# Mutating a nanobody against a redoxin domain-containing protein

The target is a redoxin domain-containing protein from Opitutaceae.

Target sequence: MHRLILILALFGGSRSFANQPPLPTGKDLDGQIVAPFNPSSEIRAVVLFFTAPDCPIANRYAPAIQRLAREFEEHHIQSWLVYADDLADADAIRKHRSDFDFELPAVIDRSFGIADYVQADVTPEAIVIVFSEESRAPTVVYRGRIDDQYQDFGKYRPVATQHDLRDLLEQIAAGNVPRLTTTKAIGCYIPRPLLR

Starting nanobody, numbered sequentially along the chain: QVQLVESGGGLVQAGGSLRLSCAASGITDLLRTMGWYRQAPGKERELVAGIRVALGYAYYADSVKGRFTISRDNAKNTVYLQMNSLKPEDTAVYYCAARSFRPPEYNYWGQGTQVTVSS

Modelled complex:
Amino acid sequence: MHRLILILALFGGSRSFANQPPLPTGKDLDGQIVAPFNPSSEIRAVVLFFTAPDCPIANRYAPAIQRLAREFEEHHIQSWLVYADDLADADAIRKHRSDFDFELPAVIDRSFGIADYVQADVTPEAIVIVFSEESRAPTVVYRGRIDDQYQDFGKYRPVATQHDLRDLLEQIAAGNVPRLTTTKAIGCYIPRPLLR
Amino acid sequence: QVQLVESGGGLVQAGGSLRLSCAASGITDLLRTMGWYRQAPGKERELVAGIRVALGYAYYADSVKGRFTISRDNAKNTVYLQMNSLKPEDTAVYYCAARSFRPPEYNYWGQGTQVTVSS
Repeated sequence: MHRLILILALFGGSRSFANQPPLPTGKDLDGQIVAPFNPSSEIRAVVLFFTAPDCPIANRYAPAIQRLAREFEEHHIQSWLVYADDLADADAIRKHRSDFDFELPAVIDRSFGIADYVQADVTPEAIVIVFSEESRAPTVVYRGRIDDQYQDFGKYRPVATQHDLRDLLEQIAAGNVPRLTTTKAIGCYIPRPLLR
Repeated sequence: QVQLVESGGGLVQAGGSLRLSCAASGITDLLRTMGWYRQAPGKERELVAGIRVALGYAYYADSVKGRFTISRDNAKNTVYLQMNSLKPEDTAVYYCAARSFRPPEYNYWGQGTQVTVSS
């Protein structure tokens, strides 16, 4: 019965069950743990808007971020401001949110666990995650710019001509599951620690 | 790009004071932070103090809070580290560091300046 030993690789498969790392979490401004990759079951997609209080490019996008977050909320699309910053200061973030009238929730990603998981490189950068109906497993379907208003560092259109993120969110709102789309975001580098 | 030039290191008795300077030159308009790191013999390099340039707040390692003060001269793109109540444990090479939002180079280091605190 040598075939039962091969099927008994069920115990040898214990490594396979342990190879799924936990999904990253962050903290809100009150220090409570938040889990953007494990939303309530009615949420169809999550948008992560990477931002920083001292990034002028991200600050120019604040009105667009606020409008998109508000508009797509009724379609069960939950949006987060992500502060990927090991030097995060809660009072500076509260002032930033007050100065720009942000209403969407914030997550402090002090460890860069969220930024690394979604491969975010700059602010502003948008990441869109959809969740499978059966397992609720997260899948990234967008990574990149909010629109094409910034052409390069220090170069800026009066009006965007391509609305990459909006177009993708409209597909999700219509019930489609888009393929991964990646665009180049122009912004401020998200610094990882200088030292390990 | 950005060049960092430290000065002010030297030998000082325990309980004494020393002032380090770091001048930044080059393309400095999008610096995120300027500050100081140190490396003692046989130890890893560690943060000492820094400033978030646009936000204006300073941050410190716990080991130096209350003894060291970082400041910035906005007109000269220069940061200073005033080190008071120096201890032998503060003996290290002190490196100026800057972090930039602007590509292609995000992290800049000075050559370092030796600080030696004798007992």

Every structure and binding outcome here is a computational prediction, not a measurement.

Candidate 1. We begin with Y106P, in the binder's CDR3. Carrying this mutation, the binder is predicted to bind better than the starting design, our first reference. The tyrosine rests against target Y189, whereas the proline makes no lasting contact. Elsewhere, binder R32 gains a hydrogen bond to the backbone of target Y189 and loses its salt bridge to target D85, and binder R102 takes over from L30 against target F153. Proline restricts the backbone, so the benefit may come indirectly, through the shape of the loop. This candidate becomes the reference.

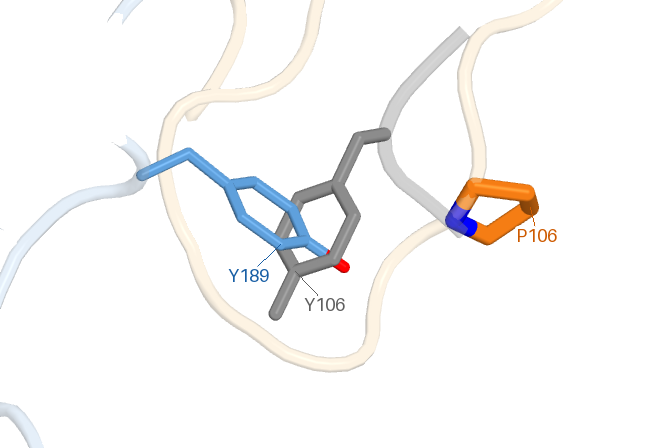
Y106P is shown near target Y189, with the old side chain in gray, the new one in orange and target residues in blue. Each close-up shows one of several predicted models, with close polar atoms joined by dashes; some don't hold up in repeat predictions, and the text doesn't count them.

Candidate 2. Next come Y59D in CDR2 and R99D in CDR3. In this model, the pair appears to leave the binder far worse at binding the target. Binder R99 forms a salt bridge with target D86 and hydrogen bonds to the backbone of target P191 and R192. Aspartate keeps only the contact with target L194. Binder D59 still touches target L87, as the tyrosine does, but binder R32 loses its salt bridge to target D54. Adding negative charge near an acidic surface is a plausible problem, though we cannot divide the blame between the mutations. The reference stays.

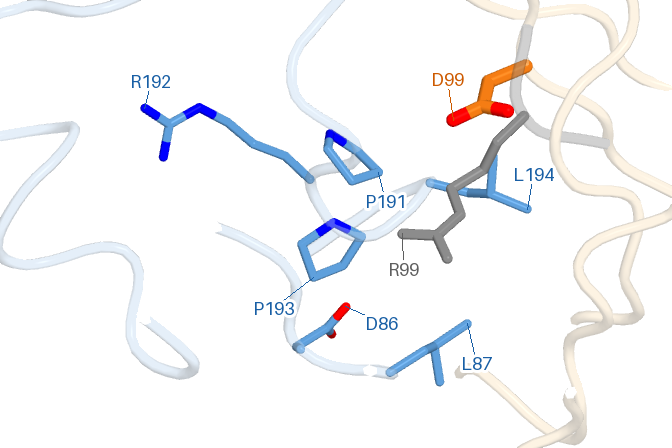
R99D is shown with target D86, P191, R192 and L194.

Candidate 3. Now we try R102Q, in CDR3. Predicted binding after this mutation is worse than that of the reference. Glutamine lies against target F153 just as arginine does, and the losses appear elsewhere. Binder Y57 gives up its hydrogen bond to the backbone of target L87, and binder R99 lets go of target D86 and the P191 backbone. Glutamine is polar but neutral, so the missing charge may matter. We keep the arginine.

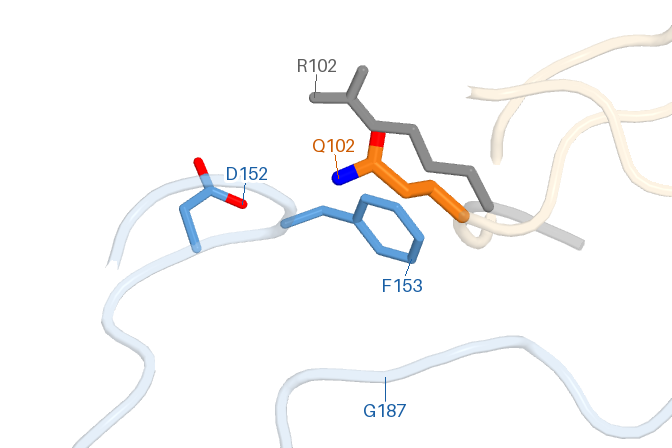
R102Q is shown with target D152, F153 and G187.

Candidate 4. At the same position, we try R102I. With isoleucine, the binder is predicted to bind less well than the reference. The contact with target F153 survives, and binder Y57 picks up target A92, but the binder's framework residues Y37 and R45 lose touch with target L195. A hydrophobic side chain seems a natural partner for phenylalanine, yet simply touching that ring is apparently not enough. The reference is unchanged.

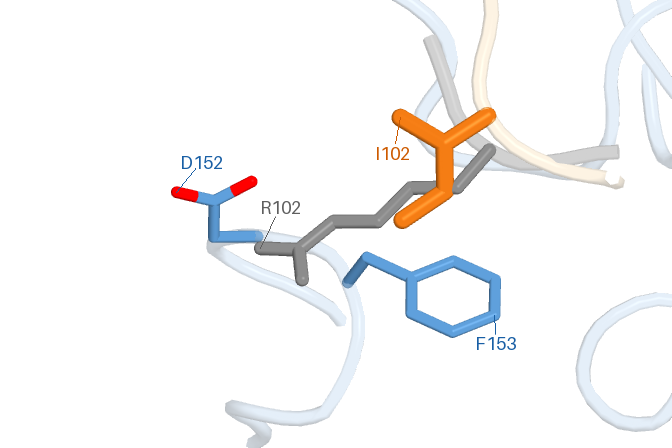
R102I is shown with target D152 and F153.

Candidate 5. Here the mutation is R102M. In the model, it leaves the binder far worse at binding the target, and we set it aside. Methionine is long and flexible like arginine, and it too meets target F153. Binder R99 gains a contact with target Y189, while the same polar links disappear as with glutamine. The contacts do not explain why the penalty is larger here. All three replacements remove a positive charge, which may be valuable because the target's next residue along from the ring, D152, is acidic.

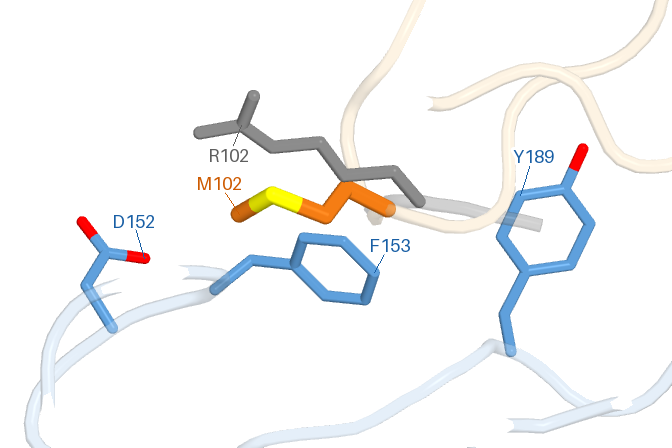
R102M is shown with target D152, F153 and Y189.

Candidate 6. We combine Y57L in CDR2 with F101Y in CDR3. Predicted binding after these mutations is better than that of the reference. At binder position 57, leucine trades a hydrogen bond to the target's L87 backbone and a contact with its D89 for packing against L87. At binder position 101, tyrosine preserves the contact with target C188 and the backbone-to-backbone hydrogen bond with target Y189. It also packs against target D54 and F153 and hydrogen bonds to the D54 backbone, which a phenylalanine side chain cannot do. Meanwhile, binder R102 gains a salt bridge to target D152, and binder R99 loses its bridge to target D86. The new hydroxyl is an attractive explanation, but the gain belongs to the pair. Both go into the new reference.

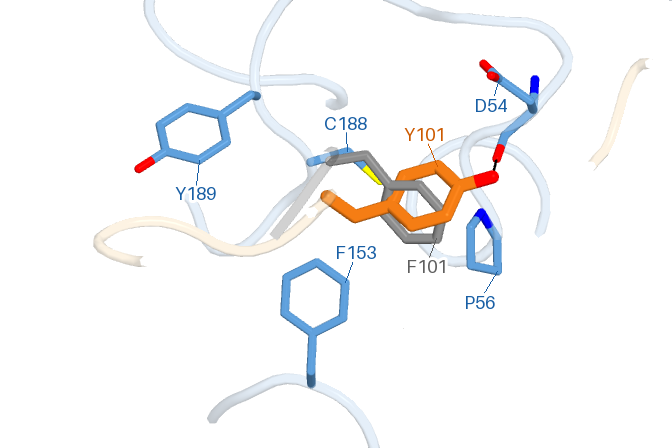
F101Y is shown with target D54, P56, F153, C188 and Y189.

Candidate 7. We turn to L55H, in CDR2. Carrying it, the binder is predicted to be severely impaired relative to the reference. The leucine sits against target P53 and D54. With histidine, the model cannot place the binder reliably, so there are no new contacts to interpret. A flexible aliphatic side chain may fit beside the target's proline better than a rigid, polar ring. Leucine stays.

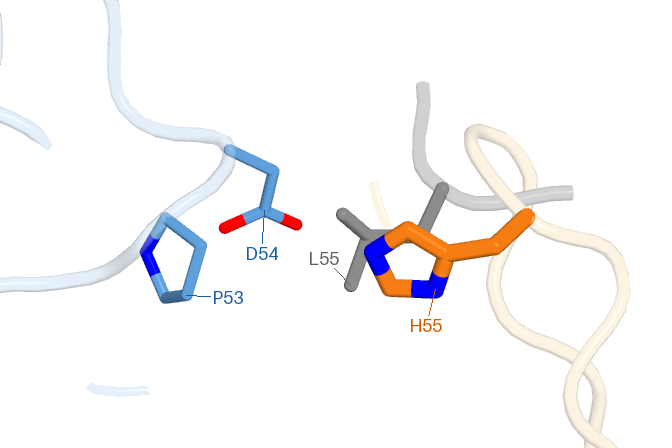
L55H is shown with target P53 and D54.

Candidate 8. This one pairs L57F in CDR2 with P104R in CDR3. In this model, they appear to make the binder better at binding the target. Where binder L57 reaches only target L87, phenylalanine spreads across target P53, L87, A88 and A92, a nonpolar patch suited to a broad ring. Binder P104 only grazes target Y189, while arginine forms a salt bridge with target D121. Binder R32 and R99 also settle against target Y189, and binder Y59 reaches target R196, although a few other contacts fall away. Both mutations make chemical sense, and we cannot say which contributes more. This candidate becomes the reference.

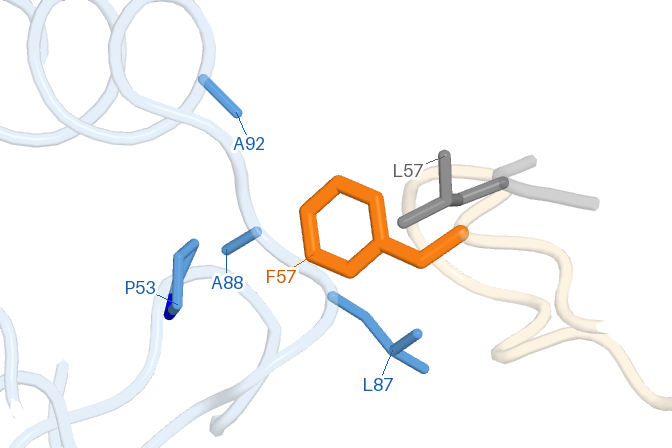
L57F is shown with target P53, L87, A88 and A92.

Candidate 9. Both mutations, R99L and Y101F, lie in CDR3. Binding is now predicted to be far worse than that of the reference. Binder R99 lies against target Y189 and L195 and hydrogen bonds to the L195 backbone, whereas leucine hardly reaches Y189. Binder F101 retains most of the tyrosine's contacts, but loses target P56 and the hydrogen bond to the target's D54 backbone. Each mutation removes a side-chain hydrogen bond donor, and either or both could account for the drop. We keep neither.

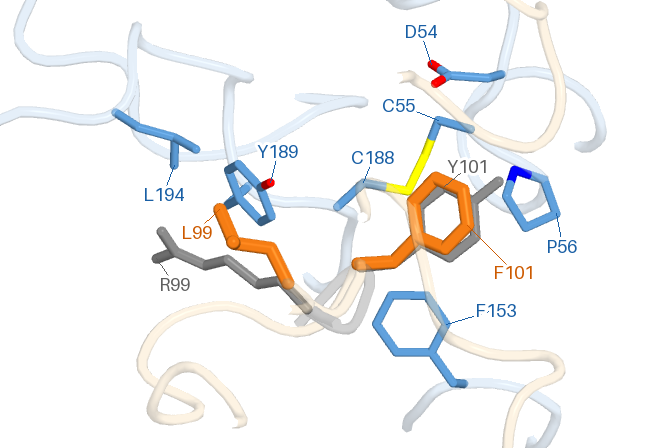
Y101F and R99L are shown with target D54, P56, F153, C188, Y189 and L194.

Candidate 10. Now we make Y101D alone. With it, the binder's predicted binding falls far below the reference, and no trustworthy pose emerges. The tyrosine lies among target D54, P56, F153 and C188. Aspartate probably cannot fill that space, and it would bring a negative charge close to target D54. The tyrosine remains.

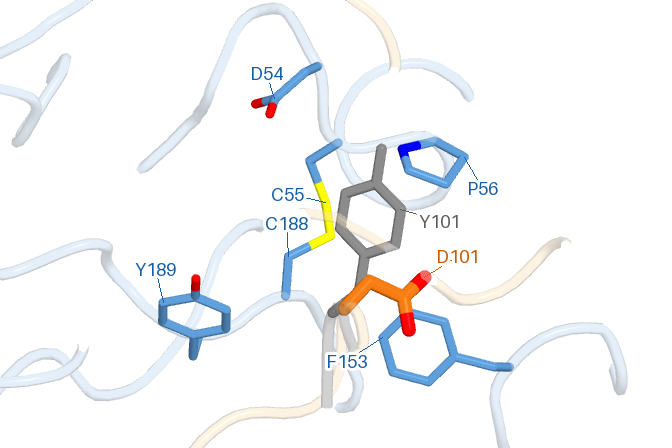
Y101D is shown with the variant overlaid on the earlier design's pose, among target D54, P56, F153, C188 and Y189.

Candidate 11. We pair R32V in CDR1 with L55Y in CDR2. In the model, this leaves the binder much worse at binding the target. Binder R32 forms a salt bridge with target D54, hydrogen bonds to the backbone of target Y189 and packs against that residue. Valine offers only a contact with target P191. Binder Y55 keeps target P53, leaves D54, reaches D89 and A92, and hydrogen bonds to D85. But the whole binder shifts, and its F57 loses target A88 and A92. New contacts at one position can evidently come at a neighbor's expense. The reference stands.

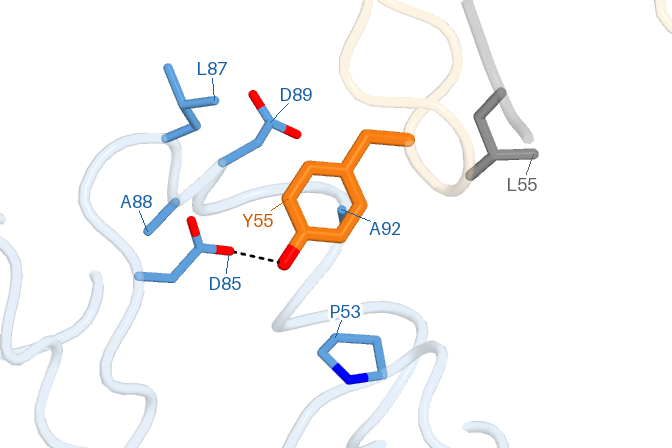
L55Y is shown with the old binder overlaid on the new pose, beside target P53, D85, D89 and A92.

Candidate 12. Here we make R32I by itself. Predicted binding is far worse than that of the reference. Isoleucine merely brushes target D54 and P191, and it can supply neither the arginine's salt bridge nor its hydrogen bond. The pose moves, with binder F57 losing target A88, binder Y59 losing target R196, and binder Y101 losing its bond to the target's D54 backbone. This single mutation suggests that binder R32 helps hold the wider interface in register, and we retain it.

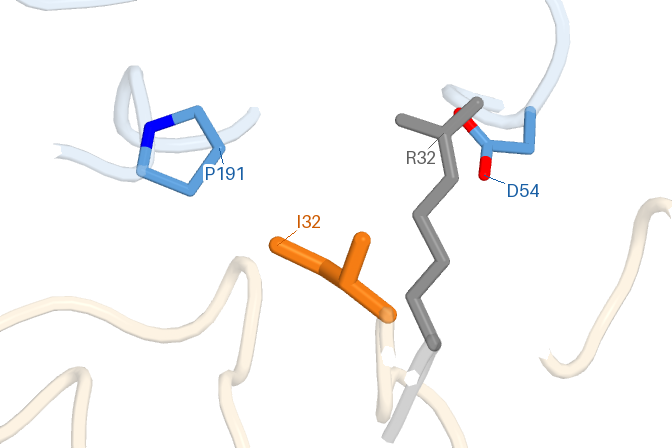
R32I is shown with the old binder overlaid on the new pose, beside target D54 and P191.

Candidate 13. Next are R32E in CDR1 and Y59Q in CDR2. Carrying both, the binder is predicted to be greatly impaired compared with the reference. Glutamate makes only glancing contact with target Y189 and P191, and its charge would be expected to repel target D54, the arginine's former partner. Binder Q59 keeps target L87 but no longer reaches target R196. The charge reversal is a likely contributor, although the pairing prevents a firm assignment. Neither mutation is carried forward.

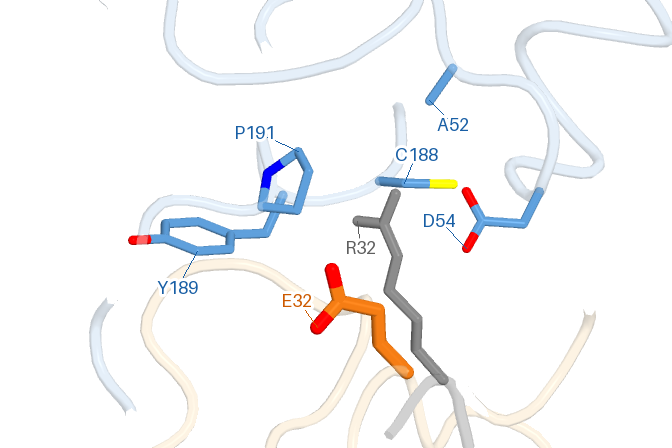
R32E is shown with target D54, Y189 and P191.

Candidate 14. We combine R32G in CDR1 with R102Q in CDR3. In this model, the binder appears worse at binding the target than the reference does. Glycine holds no stable contact, so the arginine's links to target D54 and Y189 are gone. Binder Q102 stays against target F153 but loses the salt bridge to target D152, and binder Y101 stops packing against target D54. Removing positive partners for these acids plausibly hurts. Curiously, the drop is smaller than with R32I alone, which the contacts do not clearly explain. Both arginines stay.

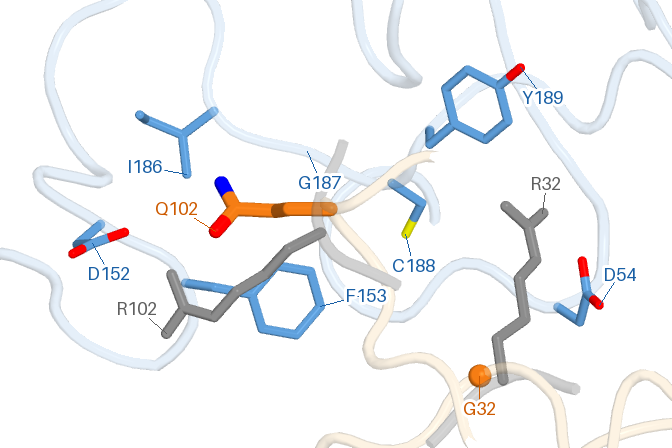
R102Q and R32G are shown with target D54, D152, F153 and Y189.

Candidate 15. The mutations are T33V in CDR1 and Y59L in CDR2. Binding after them is predicted to be far worse than that of the reference, and the model finds no dependable pose. Binder T33 hydrogen bonds to target Y189, and valine has a similar shape without the hydroxyl. Binder Y59 spans target L87 and R196, which leucine may be too short to do. Either loss could matter, and we keep the reference.

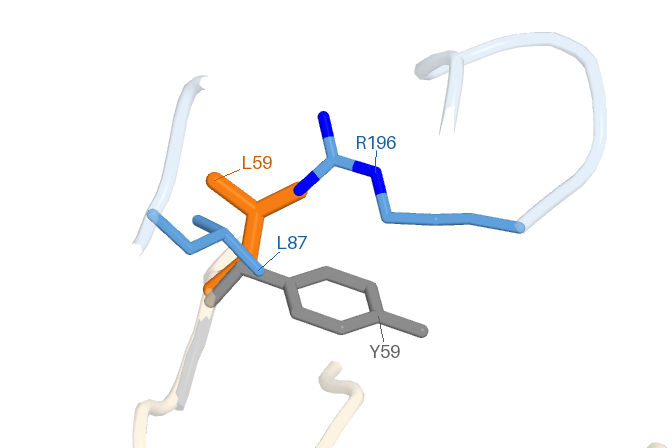
Y59L is shown with the variant overlaid on the earlier design's pose, near target L87 and R196.

Candidate 16. We change two CDR2 residues, with F57I and Y59H. Carrying these, the binder is predicted to bind far less well than the reference. Binder I57 touches only target D89, abandoning the phenylalanine's patch of P53, L87, A88 and A92. Binder H59 holds target L87 but loses R196, and binder L55 comes away from target P53. The smaller side chains seem, together, to cover this surface poorly. Neither is kept.

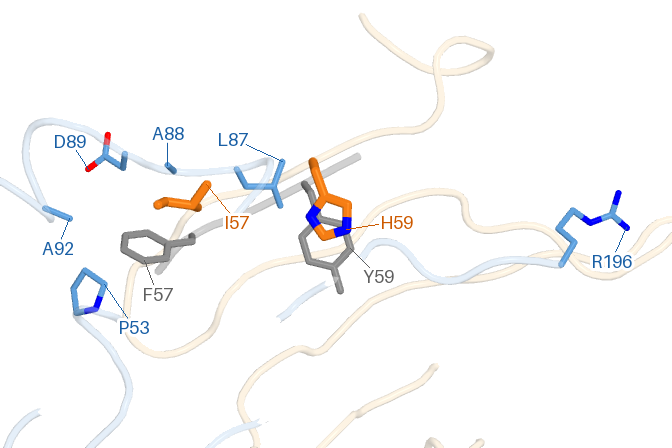
F57I and Y59H are shown with target P53, L87, A88, D89, A92 and R196.

The best design overall is candidate 8, which differs from the start by Y57F, F101Y, P104R and Y106P. It is predicted to bind far better than the starting nanobody, and its interface is modelled with confidence.

Final sequence: QVQLVESGGGLVQAGGSLRLSCAASGITDLLRTMGWYRQAPGKERELVAGIRVALGFAYYADSVKGRFTISRDNAKNTVYLQMNSLKPEDTAVYYCAARSYRPREPNYWGQGTQVTVSS

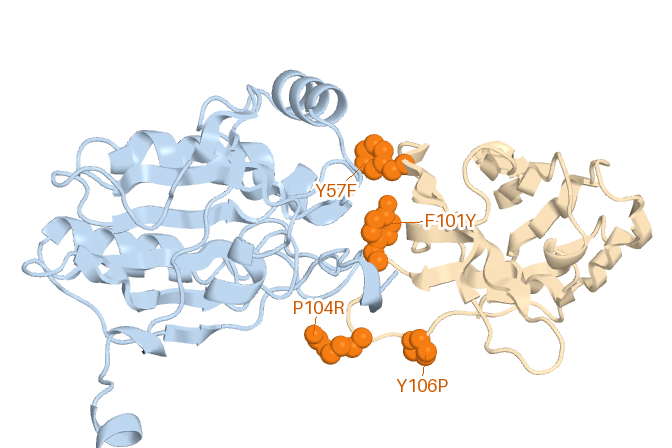
The whole final complex is shown with the target in pale blue, the binder in pale orange and the side chains that differ from the start as orange spheres.

So what does this target want? The predictions favor positive charge facing its acidic loop residues. Binder R32 pairs with target D54, binder R52 with D54 and D85, binder R102 with D152, and binder R104 with D121. Single mutations support arginine at binder positions 32 and 102. The case for R104 comes from a paired change, and that for R52 from its contacts alone.

The predictions also favor aromatic rings at particular sites. Binder Y101 fills the space among target D54, P56, F153 and C188 and hydrogen bonds to the target's backbone. In CDR2, binder F57 covers the nonpolar patch of target P53, L87, A88 and A92, with binder Y59 against target L87 and R196, and the aliphatic L55 beside target P53. Around target Y189, the favored design keeps the hydrogen bond donors T33 and R32 and the long R99, while its P106 may help by shaping CDR3. Much of the evidence for binder positions 33, 57, 59 and 99 comes from combined mutations, so those preferences are less certain.

What the predictions disfavor is acidic side chains near the target's aspartates, neutral replacements for the binder's contacting arginines, histidine or tyrosine at binder position 55 in the forms tried, and smaller residues in place of the final design's aromatic rings.